# A minibinder for a DUF4926 domain-containing protein

Our target is a DUF4926 domain-containing protein from Pseudomonadota: MDAKLPPRPSPMDAVALLSERPADKLARGQVGTVVETLDEATALVEFSDDNGEAYAIVPVALTDLMVLRYARLAAE

We start from this binder: MEEIMRGLAKDFLKSKKKEASLLFFIPEGFVIEFEARLENGELVLEGRIVSEVKSEEAREEAELVIENNARFFEKLVEKAVKEILASQ

Predicted starting complex, target first:
């Protein structure tokens, strides 16, 4: 169990691109959401446009992704 | 991403000050905060690095994530706020 360092992203994880993908009109650092893991080296990632609609759903090599863990601050 | 920002929108709406934040924990140990708040009656989302940064490369990557996503996240939060209010 890799509770501190997940070896690969899981569905619903936030991820950022480490390289641009001009063919998909995706920029380096752009954040998307993992839809599913396709295999040990590739995840299917959804990127949305400014209106929140799915812009691209593309397979991305895990070496091109940076997993972003997140937390919301408690509201009073 | 829409689900994540909907959570932030709910926090924003529940806050008396209309302030709520989302933290991203980046590999290499730095942290980015996106804060939702009102400025002049409009929702804004600002990103910033809120931890020490160990290298210039890590800083540049964090700033790129902020730069390339802040407006996108802001629009998602704004959309979620409108949807939540419309459902009440």
């Amino acid at each position: 169990m890799d509770a501190k360092l997940p070896p690969r992203p899981s569905p619903m994880d936030a991820v950022a691109l480490l390289s641009e993908r001009p063919a998909d009109k995706l920029a380096r650092g752009q954040v998307g959401t993992v839809v599913e893991t396709l295999d040990e080296a590739t995840a299917l990632v959804e990127f949305s446009d400014d209106n929140g609609e799915a812009y691209a759903i593309v397979p991305v090599a895990l070496t091109d992704l940076m997993v972003l863990r997140y937390a919301r601050l408690a509201a009073e | 991403m829409e689900e994540i920002m909907r959570g932030l929108a709910k926090d924003f709406l529940k806050s008396k000050k209309k302030e709520a934040s989302l933290l991203f924990f980046i590999p290499e140990g730095f942290v980015i905060e996106f804060e939702a708040r009102l400025e002049n009656g409009e929702l804004v989302l600002e990103g910033r690095i809120v931890s020490e940064v160990k290298s210039e490369e890590a800083r540049e990557e964090a700033e790129l994530v902020i730069e390339n996503n802040a407006r996108f996240f802001e629009k998602l939060v704004e959309k979620a706020v409108k949807e939540i209010l419309a459902s009440q």

Every structure and binding outcome here comes from computation, and none from measurement.

## The N-terminus and first strand

Our first mutant pairs M1->S with S21->N, and in silico it falls far below the starting design, our baseline. The binder's M1 rests on target A14 and V31, while its S21 pairs backbones with target L73. Shortening the methionine may cost hydrophobic contact, but the mutant has no reliable pose, and either replacement could be responsible.

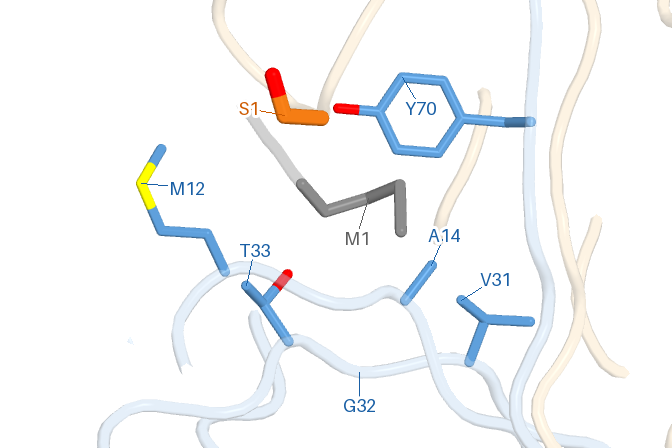
M1->S is overlaid on the earlier pose near target A14, V31 and T33, with the old side chain gray, the new orange and target residues blue. The close-ups each come from a single predicted structure, whose polar contacts are dashed; some don't hold up in repeat predictions, and the text doesn't count them.

Next, F25->H with L76->M leaves predicted stability about unchanged. On the binder's first strand, histidine keeps the backbone hydrogen bond to target R69 but gives up packing against Y70 and A71. On its second helix, residue 76 only grazes the target in either form. We keep the baseline.

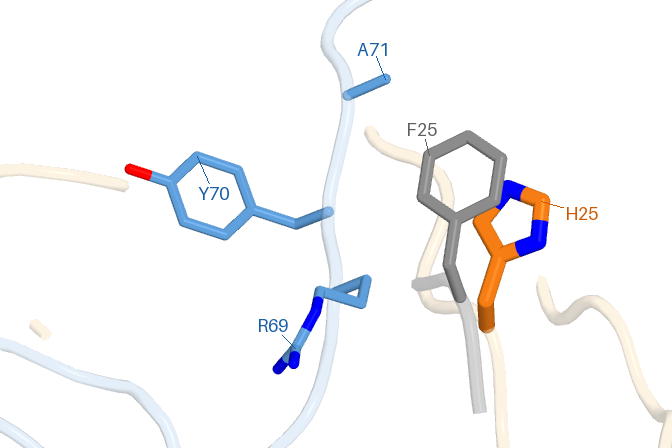
F25->H appears beside target R69, Y70 and A71.

## The second helix and the other contact sites

N69->D, on its own, is predicted to destabilize the complex severely. From the second helix, N69 hydrogen-bonds to the backbone of target G29 and V31. Aspartate has nearly the same shape, but it is charged and its side chain cannot donate a hydrogen bond, which probably explains why no convincing complex emerges.

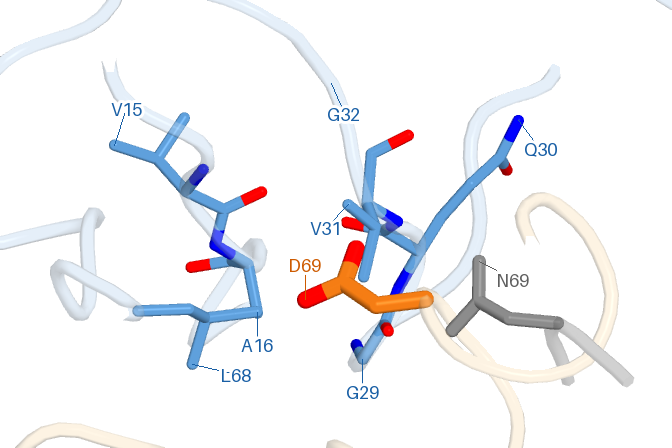
N69->D is overlaid on the earlier pose near target G29, Q30 and V31.

Combine F25->Y with K79->H, and the computed result is roughly a tie. Tyrosine preserves the backbone bond to target R69, while histidine loses the bond K79 makes to the backbone of target N51. That bond seems dispensable, and the baseline stands.

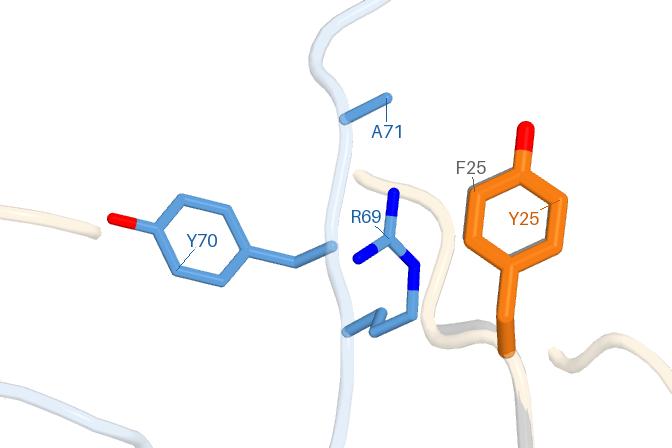
F25->Y is shown with target R69, Y70 and A71.

Now take F72->I, which outperforms the baseline in silico. Both side chains lie against target S48 and D49, but isoleucine touches Q30 in place of D50. Nearby, the binder's R71 picks up target D50, while its K75 trades a salt bridge there for contact with target N51. A smaller, branched side chain may let the helix settle more comfortably. We carry I72 forward.

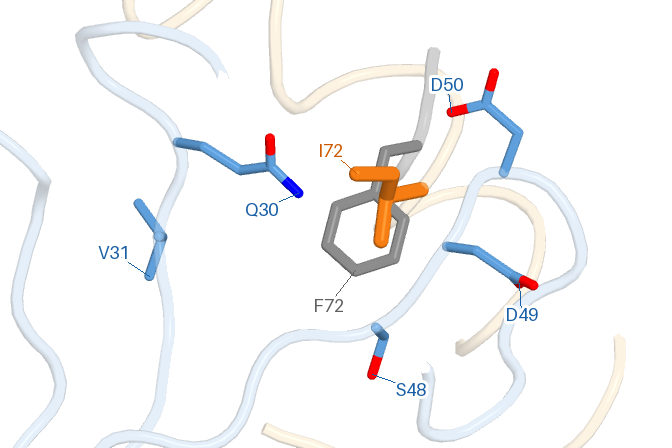
F72->I sits among target Q30, S48, D49 and D50.

Back at the N-terminus, M1->L makes little predicted difference. Leucine loses target A14 but retains the contact with V31 and the backbone bond to T33, so another hydrophobic residue apparently serves here. M1 stays.

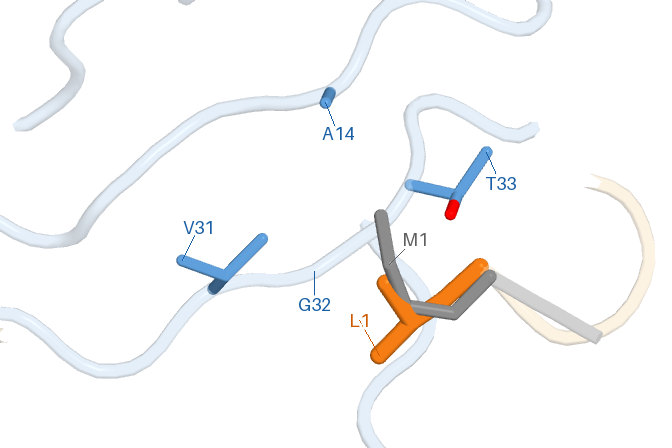
M1->L appears with target A14, V31 and T33.

## Along the second helix

With V65->K, the mutant underperforms dramatically in silico. The binder's valine sits against target G29, which has no side chain and allows a close approach. Lysine yields no dependable pose, plausibly because a long, charged residue cannot fit such close quarters.

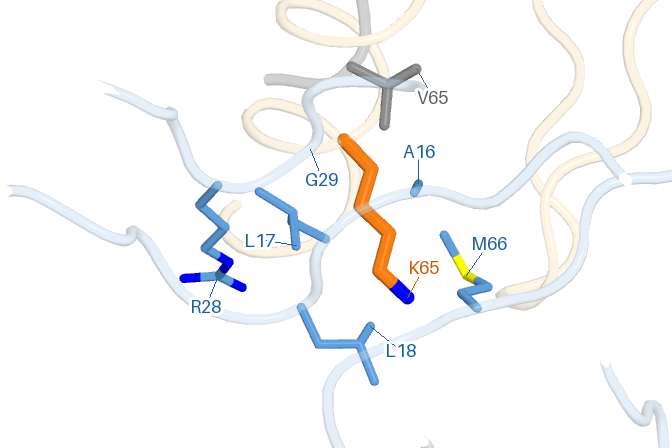
V65->K is overlaid on the earlier pose near target A16, G29 and M66.

The triple mutant E19->M, N69->M and I72->T is predicted to destabilize the complex greatly, and it cannot be placed with confidence. In the baseline, E19 only brushes target A75, whereas N69 bonds to the target backbone and I72 meets target Q30, S48 and D49. Given the aspartate result, we might suspect the loss of N69, but we cannot separate these replacements.

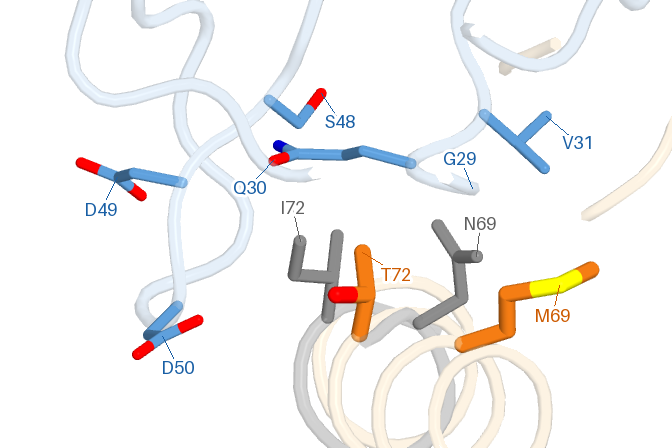
N69->M and I72->T are overlaid on the earlier pose near target G29, V31, S48 and D49.

What about E61->L? It is predicted to stabilize the complex. Glutamate forms a salt bridge with target R28, and leucine instead nestles against both R28 and M66. A salt bridge must pay for stripping water from its charges, so nonpolar contact with methionine and the arginine's carbon chain may be worth more here. L61 joins the baseline.

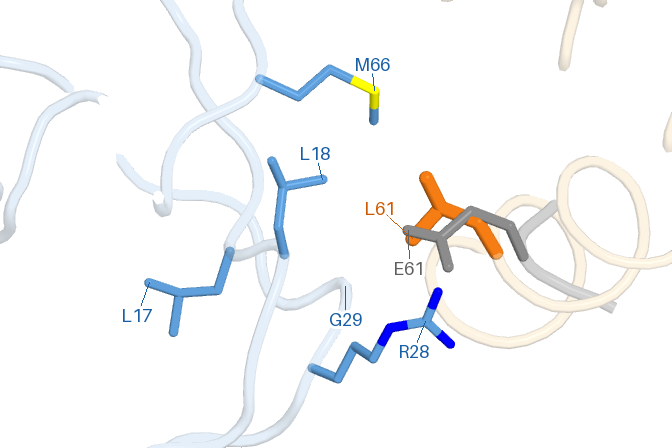
E61->L is shown near target L18, R28 and M66.

## The strands and both helices

Together, F25->L and N69->Y underperform by a wide margin in silico, leaving no trustworthy pose. One removes a ring lying along target R69, Y70 and A71. The other puts a bulky ring where asparagine bonds to target G29 and V31. Suspicion again falls on binder position 69, though this pair cannot settle it.

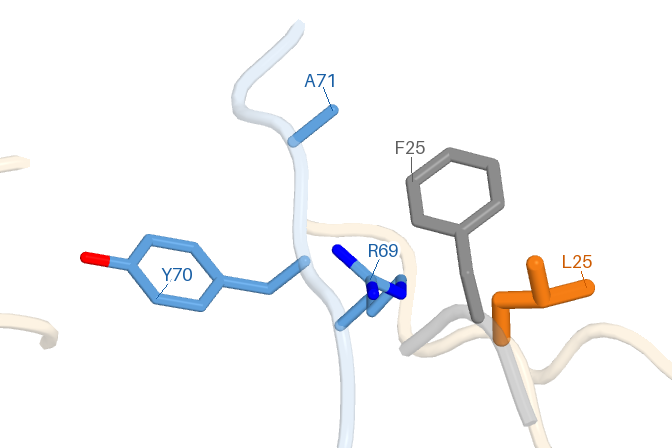
F25->L is drawn with target R69, Y70 and A71.

The pair F30->I and L76->M outperforms the baseline in silico, and we keep both. Position 30, on the binder's second strand, makes no lasting contact with the target before or after, and position 76 touches target G52 either way. The contacts do not explain the gain, and recall that L76->M gives a tie alongside F25->H.

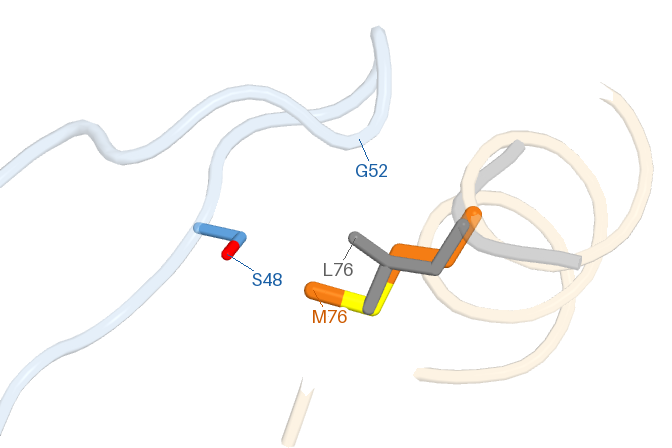
L76->M appears beside target S48 and G52.

Now we combine E2->F, E3->F and V65->I, which are predicted to stabilize the complex. On the first helix, F2 finds no consistent partner, while F3 turns a glancing contact with target M12 into real packing. On the second, I65 keeps target G29 and also reaches A16. Added hydrophobic contact is a likely reason, though we cannot credit any one replacement. All three go forward.

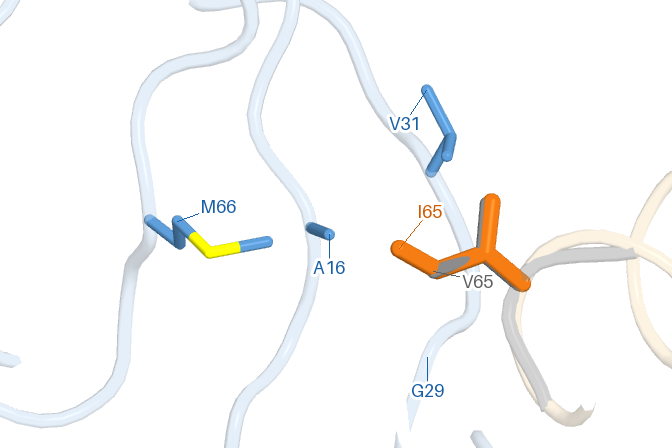
V65->I sits among target A16, G29, V31 and M66.

For I4->P with F24->D, the prediction is a large destabilization, with no credible binding geometry. The binder's I4 and F24 both lean on target Y70, and F24 also meets target L68. Proline could distort the first helix, and aspartate brings charge to a largely nonpolar patch, so either might do the damage.

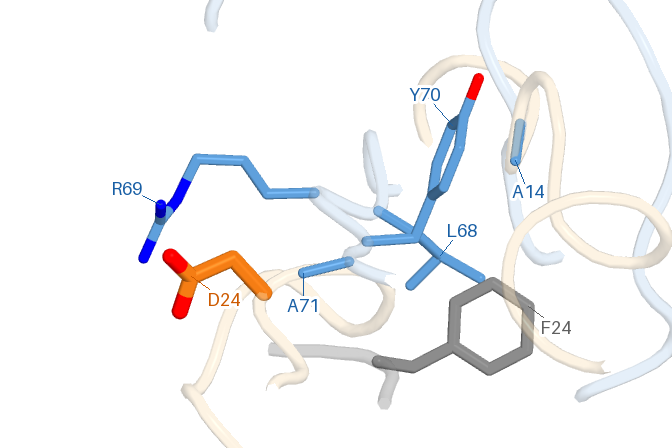
F24->D is overlaid on the earlier pose near target L68, R69 and Y70.

## The target's D50 loop and paired strand

The single replacement I72->H underperforms in silico. Histidine gains a hydrogen bond to target D50 but gives up isoleucine's packing against S48 and D49, and the binder's R71 loses its own contact with that aspartate. Taken with the phenylalanine result, this suggests the site prefers a compact aliphatic group to a ring. We keep I72.

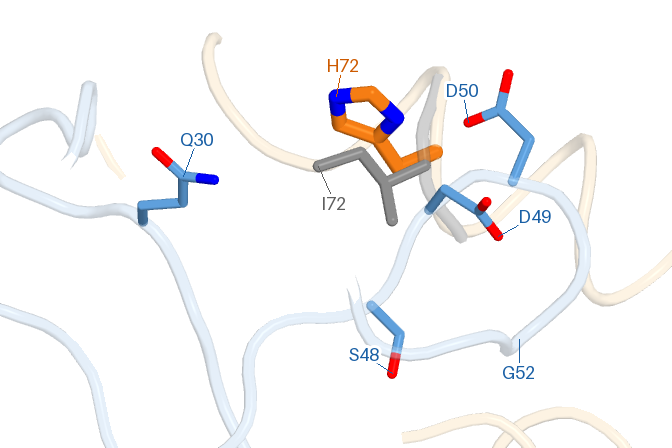
I72->H is shown with target Q30, S48, D49 and D50.

Taken together, G7->Y, N68->D and R71->E are predicted to destabilize the complex. Y7 lies against target R72, where glycine makes a backbone hydrogen bond. D68 loses asparagine's bond to the backbone of target R28, and E71 lets go of target D50. Lost hydrogen bonds and repulsion between acids may both contribute, and the baseline holds.

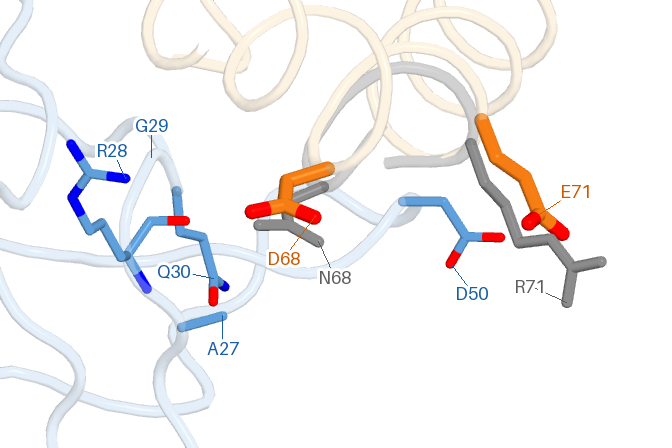
N68->D and R71->E appear near target A27, R28, Q30 and D50.

F25->L by itself performs about level with the baseline in silico, so F25 stays. The ring's packing disappears, yet the backbone bond to target R69 survives, as it does with histidine and tyrosine. Although the baseline has changed in between, this points to N69->Y as the damaging half of the earlier pair.

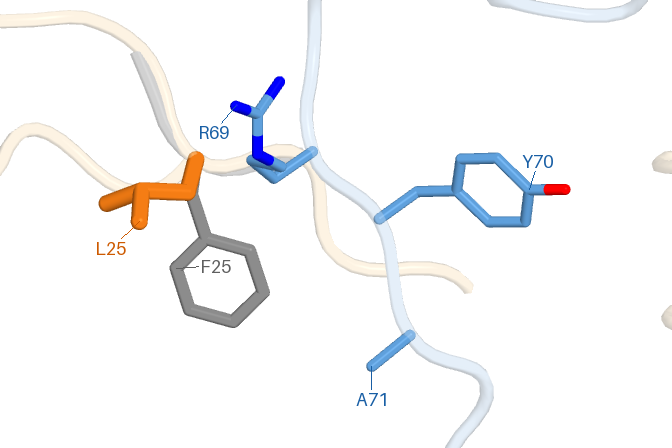
F25->L lies beside target R69, Y70 and A71.

## The whole interface

Our best design carries E2->F, E3->F, F30->I, E61->L, V65->I, F72->I and L76->M. It far outperforms the start in silico, and its interface is confidently predicted.

Here is its sequence: MFFIMRGLAKDFLKSKKKEASLLFFIPEGIVIEFEARLENGELVLEGRIVSEVKSEEARELAELIIENNARIFEKMVEKAVKEILASQ

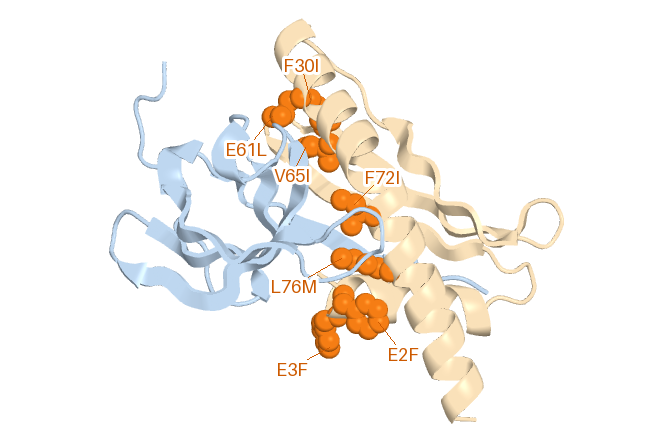
The final complex shows the target in pale blue and the binder in pale orange, with side chains that differ from the start as orange spheres.

So what does this target want? The predictions favor a binder strand whose residues 21, 23 and 25 pair backbones with target L73, A71 and R69, with some freedom of side chain at 25. Around that strand, the modelled binder covers target Y70 with I4, L22 and F24, and its D11 forms a salt bridge with target R72.

On the binder's second helix, they favor asparagine at 69 to bond with the target backbone, and perhaps at 68 too. They also favor aliphatic side chains: leucine at 61, valine or isoleucine at 65, and isoleucine at 72. They argue against replacing N69, putting lysine at 65 or placing a ring at 72. On the weaker evidence of combined replacements, we would also avoid proline at 4 and acids at 24, 68 and 71.